The target was a metal-sensitive transcriptional repressor, or possibly one domain of it. Its site comprised helical surfaces, an adjoining loop and the N-terminal tail. All structures and outcomes described here were computed, and none was measured.

Target sequence: MKSREHSKEEYDKLIHRLNRIEGQIRGIRGMLEKNAPCPDIIVQTSAVNAALNSFNRELLSGYIRTCVSCGMLRGNDEAVEKLMTALQKTMK

Starting nanobody (VHH): QVQLQESGGGLVQAGGSLRLSCAASERTLSKYIIGWFRQAPGREREFLAQINWSSGRTYYAESVKDRTTISRDNAKNTVYLEMNNLNADDTGIYFCAAVLRDPGPKDWGKFYWGQGTQVTVSS

Co-folded model of the target and the binder:
């Protein structure tokens, strides 16, 4: 019963993070259009990178929690393999 | 949305066996892990066994693994639970459930439950 409400909350948080990142990217474009100094632009792109990494960690955390706390996903080798591959790509 | 229907419950003598069926209304179960649970009156639902539809890989609760078998029939879109050497503690409502094997965030924590079938073990 209550797990459905937590799933919706987690989904909404992921969407909110993406909406924020989208705004940050628009901000970077605006800085370019206004001829902002290069270092100022680079600081903002670094912030977007950090925000994307944070989004990836939240996505991964939710996926792991579903696999562990569901019980019925125990021993799901395919999901574990996909997770390990995604982690490797994120860490590089 | 997958819909599940259990059958095969009823009155069973102690020492006997049960064989339950879980029929799915949808044709495509390849994305799912199907499992069996039971619930005695006043107790929480207890996991019994599961099968990955696609791979056939099974997993059993330690408490019942020595007398329990889960299997599937692709042609009938049905999962079976067999349990031997029944006793009074096995009395309860038996449920099958499905979860997506690789759920996206919208489906995290989502179970698709059947309506349940009553099993009563007499001494």
């Amino acid at each position: 019963m209550k797990s459905r409400e937590h799933s919706k909350e987690e989904y909404d948080k992921l969407i909110h993070r993406l909406n924020r990142i989208e705004g940050q990217i628009r901000g970077i474009r605006g800085m370019l259009e206004k001829n902002a100094p290069c270092p100022d632009i680079i600081v903002q792109t670094s912030a977007v990178n950090a925000a994307l990494n944070s989004f990836n960690r939240e996505l991964l955390s939710g996926y792991i929690r579903t696999c562990v706390s569901c019980g019925m996903l125990r021993g799901n080798d395919e999901a574990v393999e996909k997770l390990m591959t995604a982690l490797q790509k994120t860490m590089k | 949305q997958v819909q599940l229907q259990e059958s095969g419950g009823g009155l069973v003598q102690a020492g006997g066996s049960l064989r339950l069926s879980c029929a799915a209304s949808e044709r495509t179960l390849s994305k799912y892990i199907i499992g069996w649970f039971r619930q005695a009156p006043g107790r929480e639902r207890e996991f019994l066994a599961q099968i990955n539809w696609s791979s056939g890989r099974t997993y059993y609760a330690e408490s019942v693994k020595d007398r329990t078998t889960i299997s599937r029939d692709n042609a009938k879109n049905t999962v079976y639970l067999e349990m031997n050497n029944l006793n009074a503690d096995d009395t309860g409502i038996y449920f099958c459930a499905a979860v997506l094997r690789d759920p996206g965030p919208k489906d995290w924590g989502k179970f698709y439950w059947g309506q349940g079938t009553q099993v009563t073990v007499s001494s």

Residues were numbered sequentially along each chain, not by an antibody scheme. Every substitution was in the binder, and each mutant was made from and compared with the best design so far, called the reference.

The first mutant changed Pro103 to Glu and Trp108 to Tyr in CDR3. The proline had grazed target Tyr63 and Thr66, while the tryptophan lay against target Leu14, Leu59, Gly62, Tyr63 and Thr66. It ranked lower and could not be placed confidently. Both substitutions brought polar groups to a largely nonpolar surface, a possible cause.

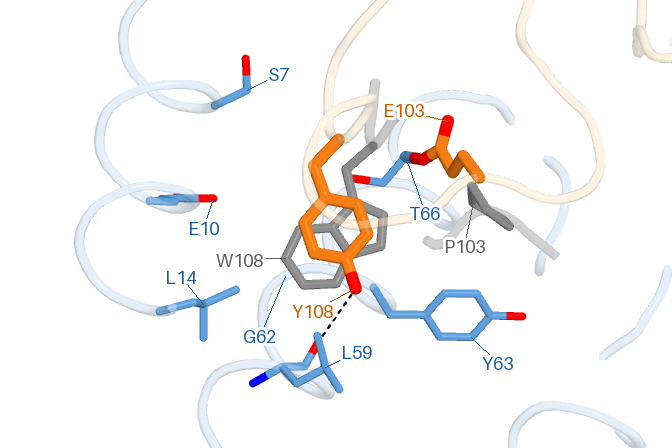
Trp108 to Tyr and Pro103 to Glu near target Leu59, Tyr63 and Thr66, with old side chains gray, new ones orange and target residues blue. These views use one predicted model apiece and draw its polar contacts as dashes; the text goes by what most predictions agree on, which may be fewer bonds.

Next, Trp108 to Phe was paired with Tyr59 to Gln in CDR2, where the tyrosine had packed against and hydrogen-bonded to target Arg74. The pair ranked worse, with no reliable pose. Both substitutions reduced aromatic surface, but their effects could not be separated.

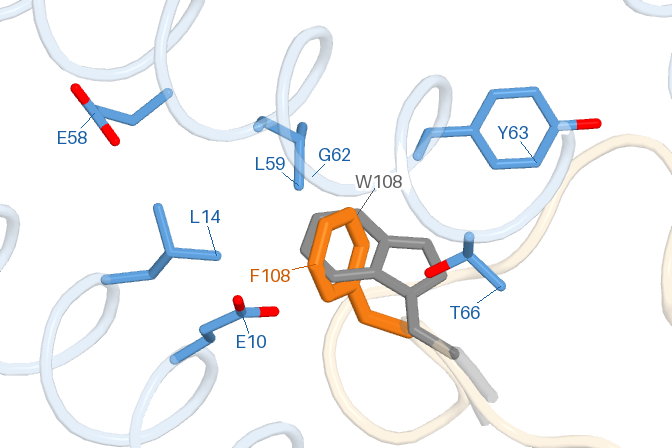
Trp108 to Phe beside target Leu14, Leu59 and Tyr63.

Pro103 to Tyr and Trp108 to Lys revisited the two residues facing target Tyr63 and Thr66. This mutant ranked lower, and its placement was uncertain. A charged lysine may have suited the nonpolar patch poorly.

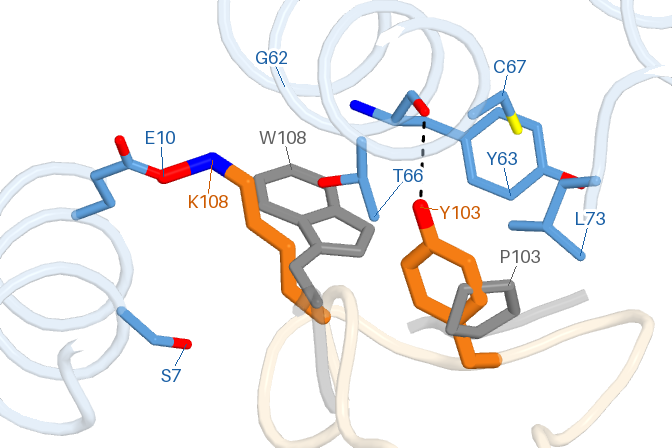
Trp108 to Lys and Pro103 to Tyr near target Gly62, Tyr63 and Thr66.

Another mutant combined Gln50 to Asn, Asp107 to Thr and Phe111 to Tyr. Gln50 in CDR2 had hydrogen-bonded to the backbone of target Met72 and Arg74. In CDR3, Asp107 had brushed target Ser7, and Phe111 had covered target Cys70 and Met72. The combination ranked worse and gave no dependable pose. The shorter asparagine may have failed to reach the loop backbone.

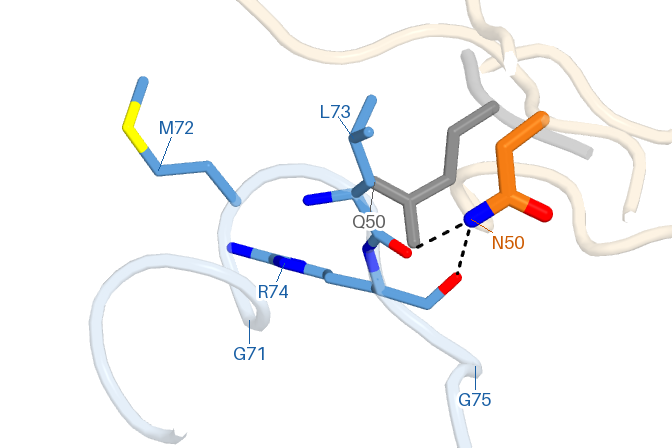
Gln50 to Asn beside target Met72, Leu73 and Arg74.

Asn52 to Ile in CDR2 came with Lys106 to Val in CDR3. The asparagine had only skimmed target Asn76, and the lysine had rested on target Tyr11. The result ranked lower, without a trustworthy pose. Valine's shorter reach toward the tyrosine ring was one possible reason.

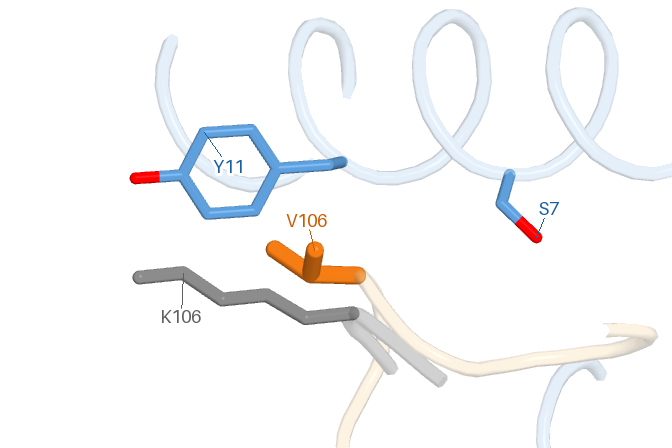
Lys106 to Val near target Ser7 and Tyr11.

Arg57 to Lys altered a CDR2 residue that formed a salt bridge with target Asp77. The ranking was essentially unchanged. Lysine kept the bridge, suggesting that either positive side chain could serve.

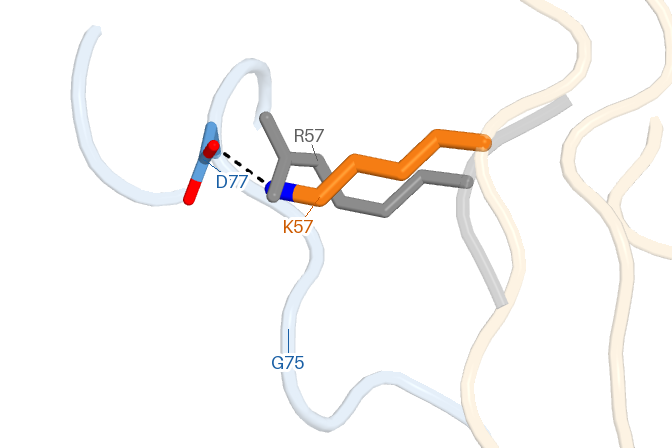
Arg57 to Lys near target Gly75 and Asp77.

Asp102 to Ser replaced a CDR3 residue that hydrogen-bonded to target Tyr63 and formed a salt bridge with target Lys82. This mutant ranked about level with the reference. Its pose was uncertain, so the contacts offered no explanation.

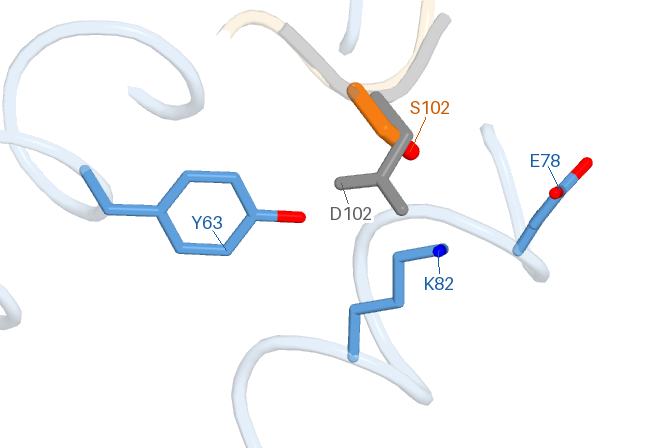
Asp102 to Ser near target Tyr63 and Lys82.

Gln50 to Tyr and Ala97 to Trp enlarged two residues that touched target Met72, the glutamine also bonding to the loop backbone. Together they ranked worse. No convincing pose emerged, perhaps because the rings crowded the methionine.

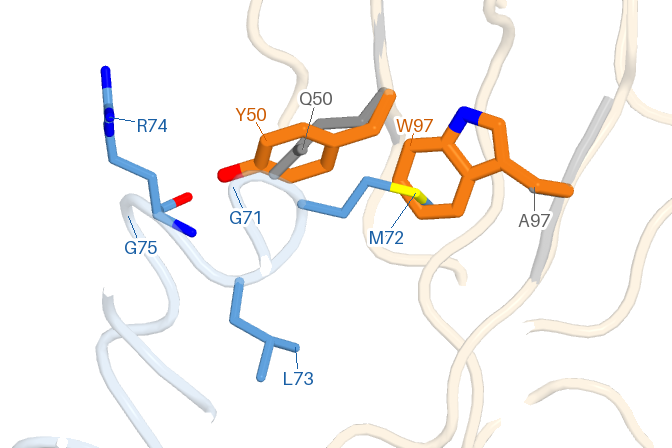
Gln50 to Tyr and Ala97 to Trp, laid onto the earlier design's pose, around target Met72 and Arg74.

Arg101 to Ser and Asp102 to Asn neutralized CDR3 residues that formed salt bridges with target Glu78 and Lys82, respectively. The ranking scarcely moved. Both bridges vanished, but the binder kept its hydrogen bonds to target Asn76 and Tyr63, suggesting that this pair of charges was dispensable.

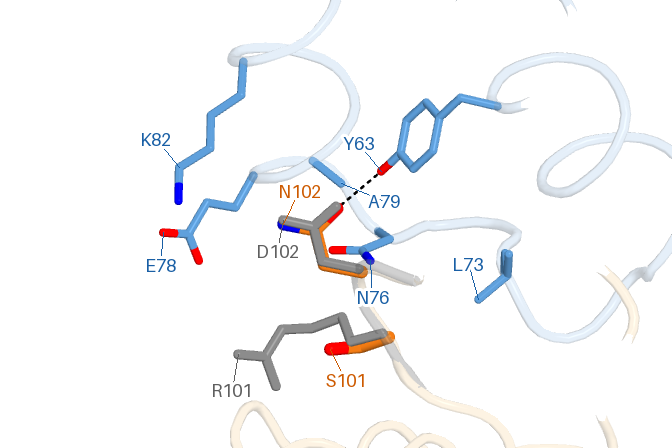
Arg101 to Ser and Asp102 to Asn near target Tyr63, Asn76, Glu78 and Lys82.

Gly109 to Asn added a side chain where CDR3 had lightly touched target Ser3 and Thr66. It ranked much like the reference. The asparagine packed against target Ser3, apparently finding room but adding little.

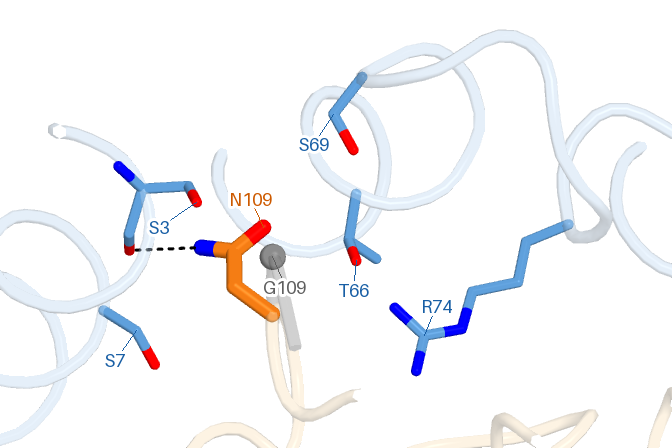
Gly109 to Asn near target Ser3 and Thr66.

Phe111 to Glu exchanged the ring covering target Cys70 and Met72 for an acid. The mutant ranked higher and became the reference. Glu111 made only slight contact with target Met72, while binder Asn52 gained a hydrogen bond to target Glu78. These contacts did not readily explain the gain, although an acid may have suited the nearby basic residues of the target's tail.

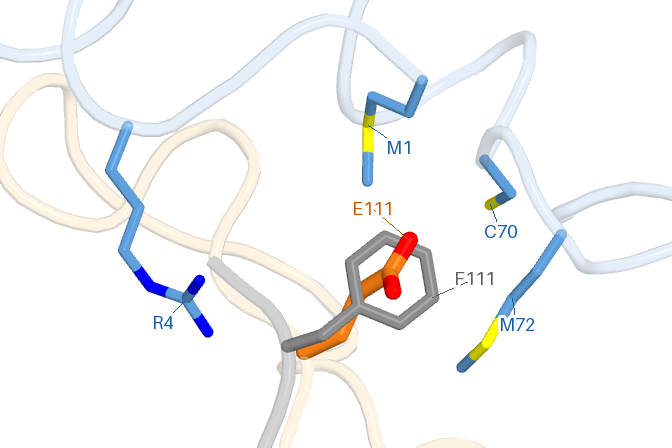
Phe111 to Glu near target Met1, Arg4, Cys70 and Met72.

The next mutant combined Arg101 to Ser, Trp108 to Phe and Gly109 to Asp. The arginine had paired with target Glu78, the tryptophan had spanned the helical patch, and the glycine had grazed target Thr66. It ranked better, and all three substitutions were carried forward. Ser101 kept the backbone hydrogen bond to target Asn76, and Phe108 covered a smaller area at target Gly62 and Tyr63. Asp109 formed a salt bridge with target Arg65 and a backbone hydrogen bond to target Thr66, despite lying near the like charge of target Glu10. Binder Ser55 and Tyr59 also gained hydrogen bonds to target Glu78 and Asp77, respectively. The new bridge was a plausible contributor, though its effect was not isolated.

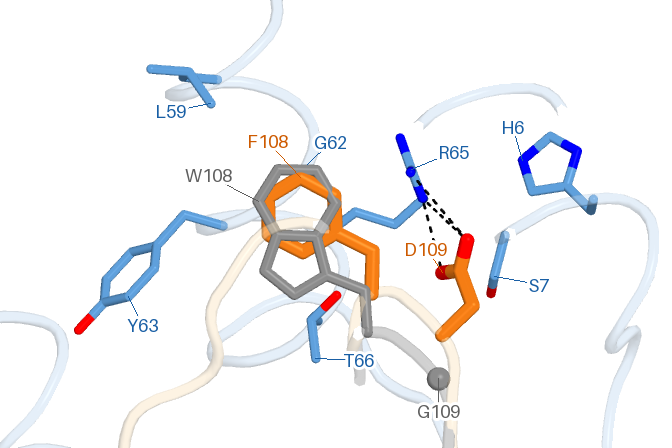
Trp108 to Phe and Gly109 to Asp beside target Tyr63, Arg65 and Thr66.

Arg57 to Lys was then joined by two reversions, Asp109 to Gly and Glu111 to Phe. Arg57 had bridged to target Asp77 and Glu78, Asp109 had paired with target Arg65, and Glu111 had skirted the target's tail and loop. This mutant ranked far lower and lacked a reliable pose. Since Lys57 had been tolerated earlier, removal of the acids was the likelier cause.

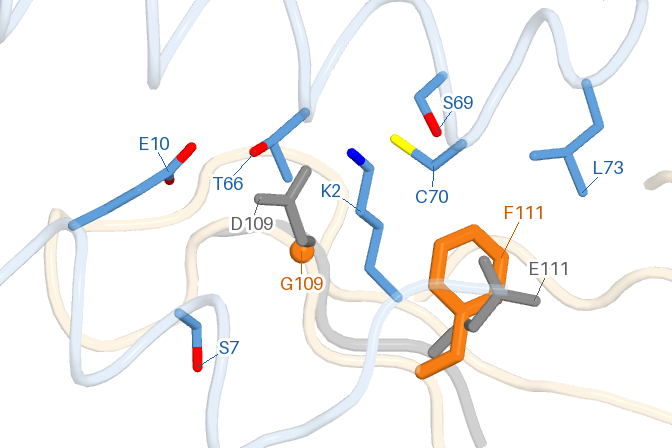
Asp109 to Gly and Glu111 to Phe near target Lys2, Thr66 and Cys70.

Tyr59 to Leu, Asp102 to Ser and Pro103 to Glu were made together. Tyr59 had contacted target Arg74 and Asp77, Asp102 had engaged target Tyr63 and Lys82, and Pro103 had packed against target Tyr63, Thr66 and Cys67. The mutant ranked far worse, with no credible placement. Ser102 alone had made little difference earlier, pointing tentatively to loss of the tyrosine or proline.

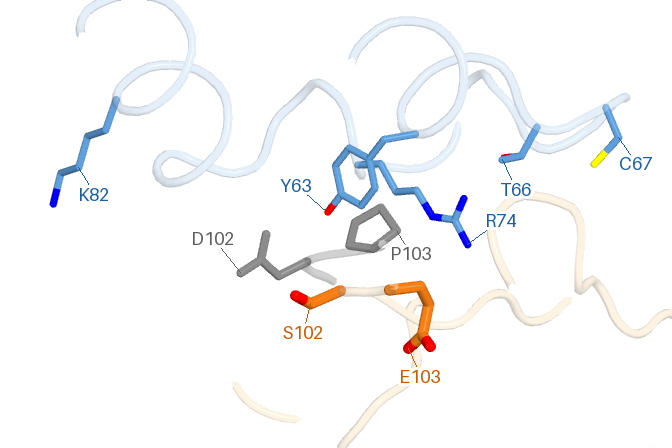
Pro103 to Glu and Asp102 to Ser near target Tyr63, Cys67 and Lys82.

Asn52 to Lys, Ser55 to Asn and Ala97 to Val altered two CDR2 residues hydrogen-bonded to target Glu78 and a CDR3 residue touching target Met72. The set ranked lower. In a shifted pose, Lys52 formed a salt bridge with target Asp77, Asn55 had no steady contact, and Val97 only brushed target Ser69 and Leu73. The new bridge apparently did not offset the lost hydrogen bonds and packing.

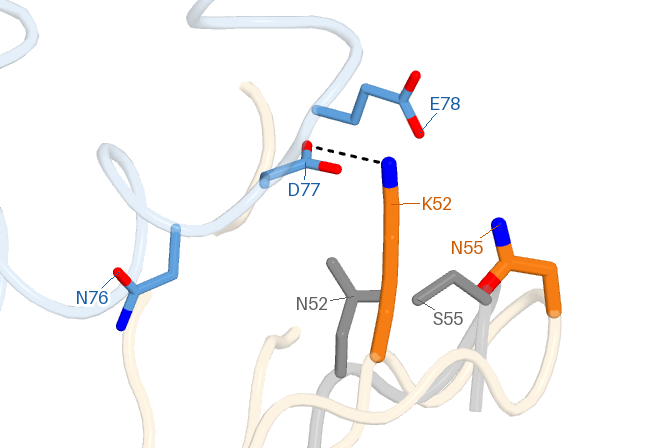
Asn52 to Lys and Ser55 to Asn near target Asp77 and Glu78.

Asn52 to Arg and Asp109 to Gln replaced partners of target Glu78 and Arg65, respectively. A worse ranking followed. Arg52 formed a salt bridge with target Glu78, while Gln109 kept only the backbone hydrogen bond to target Thr66. The pose shifted, and binder Gln50 lost hydrogen bonds to the loop backbone. Either that loss or the missing bridge to target Arg65 could have contributed.

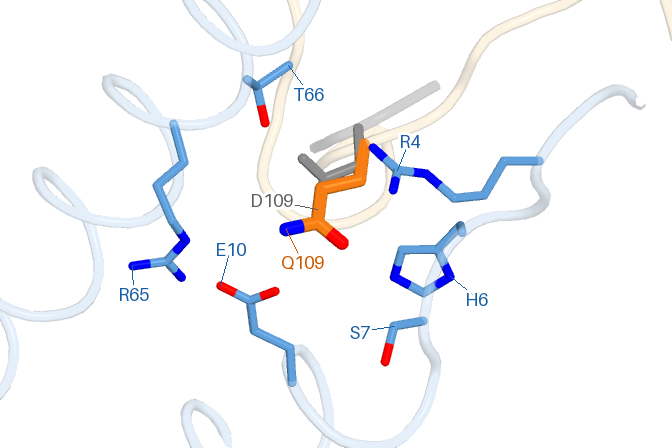
Asp109 to Gln near target Glu10, Arg65 and Thr66.

Ile33 to Met in CDR1 accompanied Leu100 to Pro in CDR3. The isoleucine had packed against target Leu73 and Asn76, and the leucine had barely reached that same asparagine. This mutant ranked far higher and became the reference. The pose shifted, placing Met33 against target Met72 and Asn76, and Pro100 against target Thr66. Binder Phe37 and Arg45 gained packing on target Cys70 and Met1, respectively, and binder Gln50 bonded to the backbone of target Met72. Flexible methionine may have fitted the target loop better while proline stiffened CDR3, but neither was tested alone.

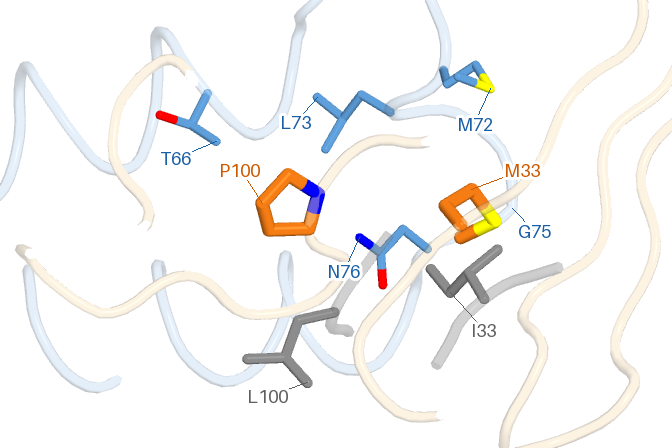
Ile33 to Met and Leu100 to Pro near target Thr66, Met72 and Asn76.

That mutant was the best overall, ranking far better than the start, with a confidently predicted interface. It carried Met33, Pro100, Ser101, Phe108, Asp109 and Glu111.

Final sequence: QVQLQESGGGLVQAGGSLRLSCAASERTLSKYMIGWFRQAPGREREFLAQINWSSGRTYYAESVKDRTTISRDNAKNTVYLEMNNLNADDTGIYFCAAVPSDPGPKDFDKEYWGQGTQVTVSS

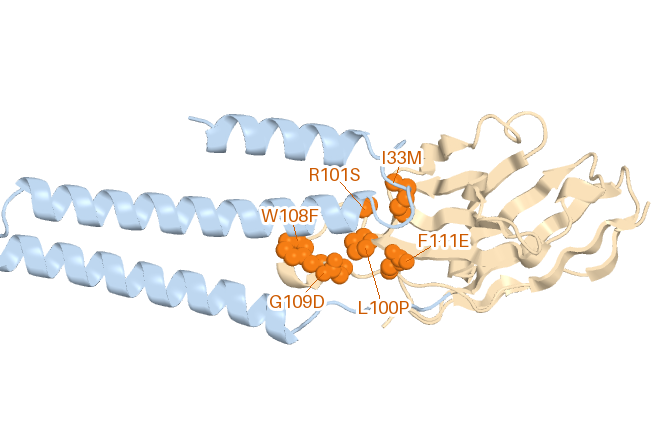
The final complex, with the target pale blue, the binder pale orange and side chains differing from the start as orange spheres.

The predictions favored nonpolar packing around target Met72, supplied by binder Met33, Phe37 and Val99, with binder Gln50 bonding to the loop backbone and binder Tyr59 lying against target Arg74. The helical patch around target Tyr63 and Thr66 suited prolines at binder positions 100 and 103 and Phe or Trp at 108. Acids were favored at binder positions 109 and 111, which in the final model paired with target Arg65 and Arg4. The charges at binder positions 101 and 102 appeared to matter less.

The predictions argued against crowding target Met72 with large rings at binder positions 50 and 97, placing charges at 103 or 108, removing Tyr59, or introducing long basic side chains at 52. These cautions remained tentative, because each came from mutants carrying several substitutions.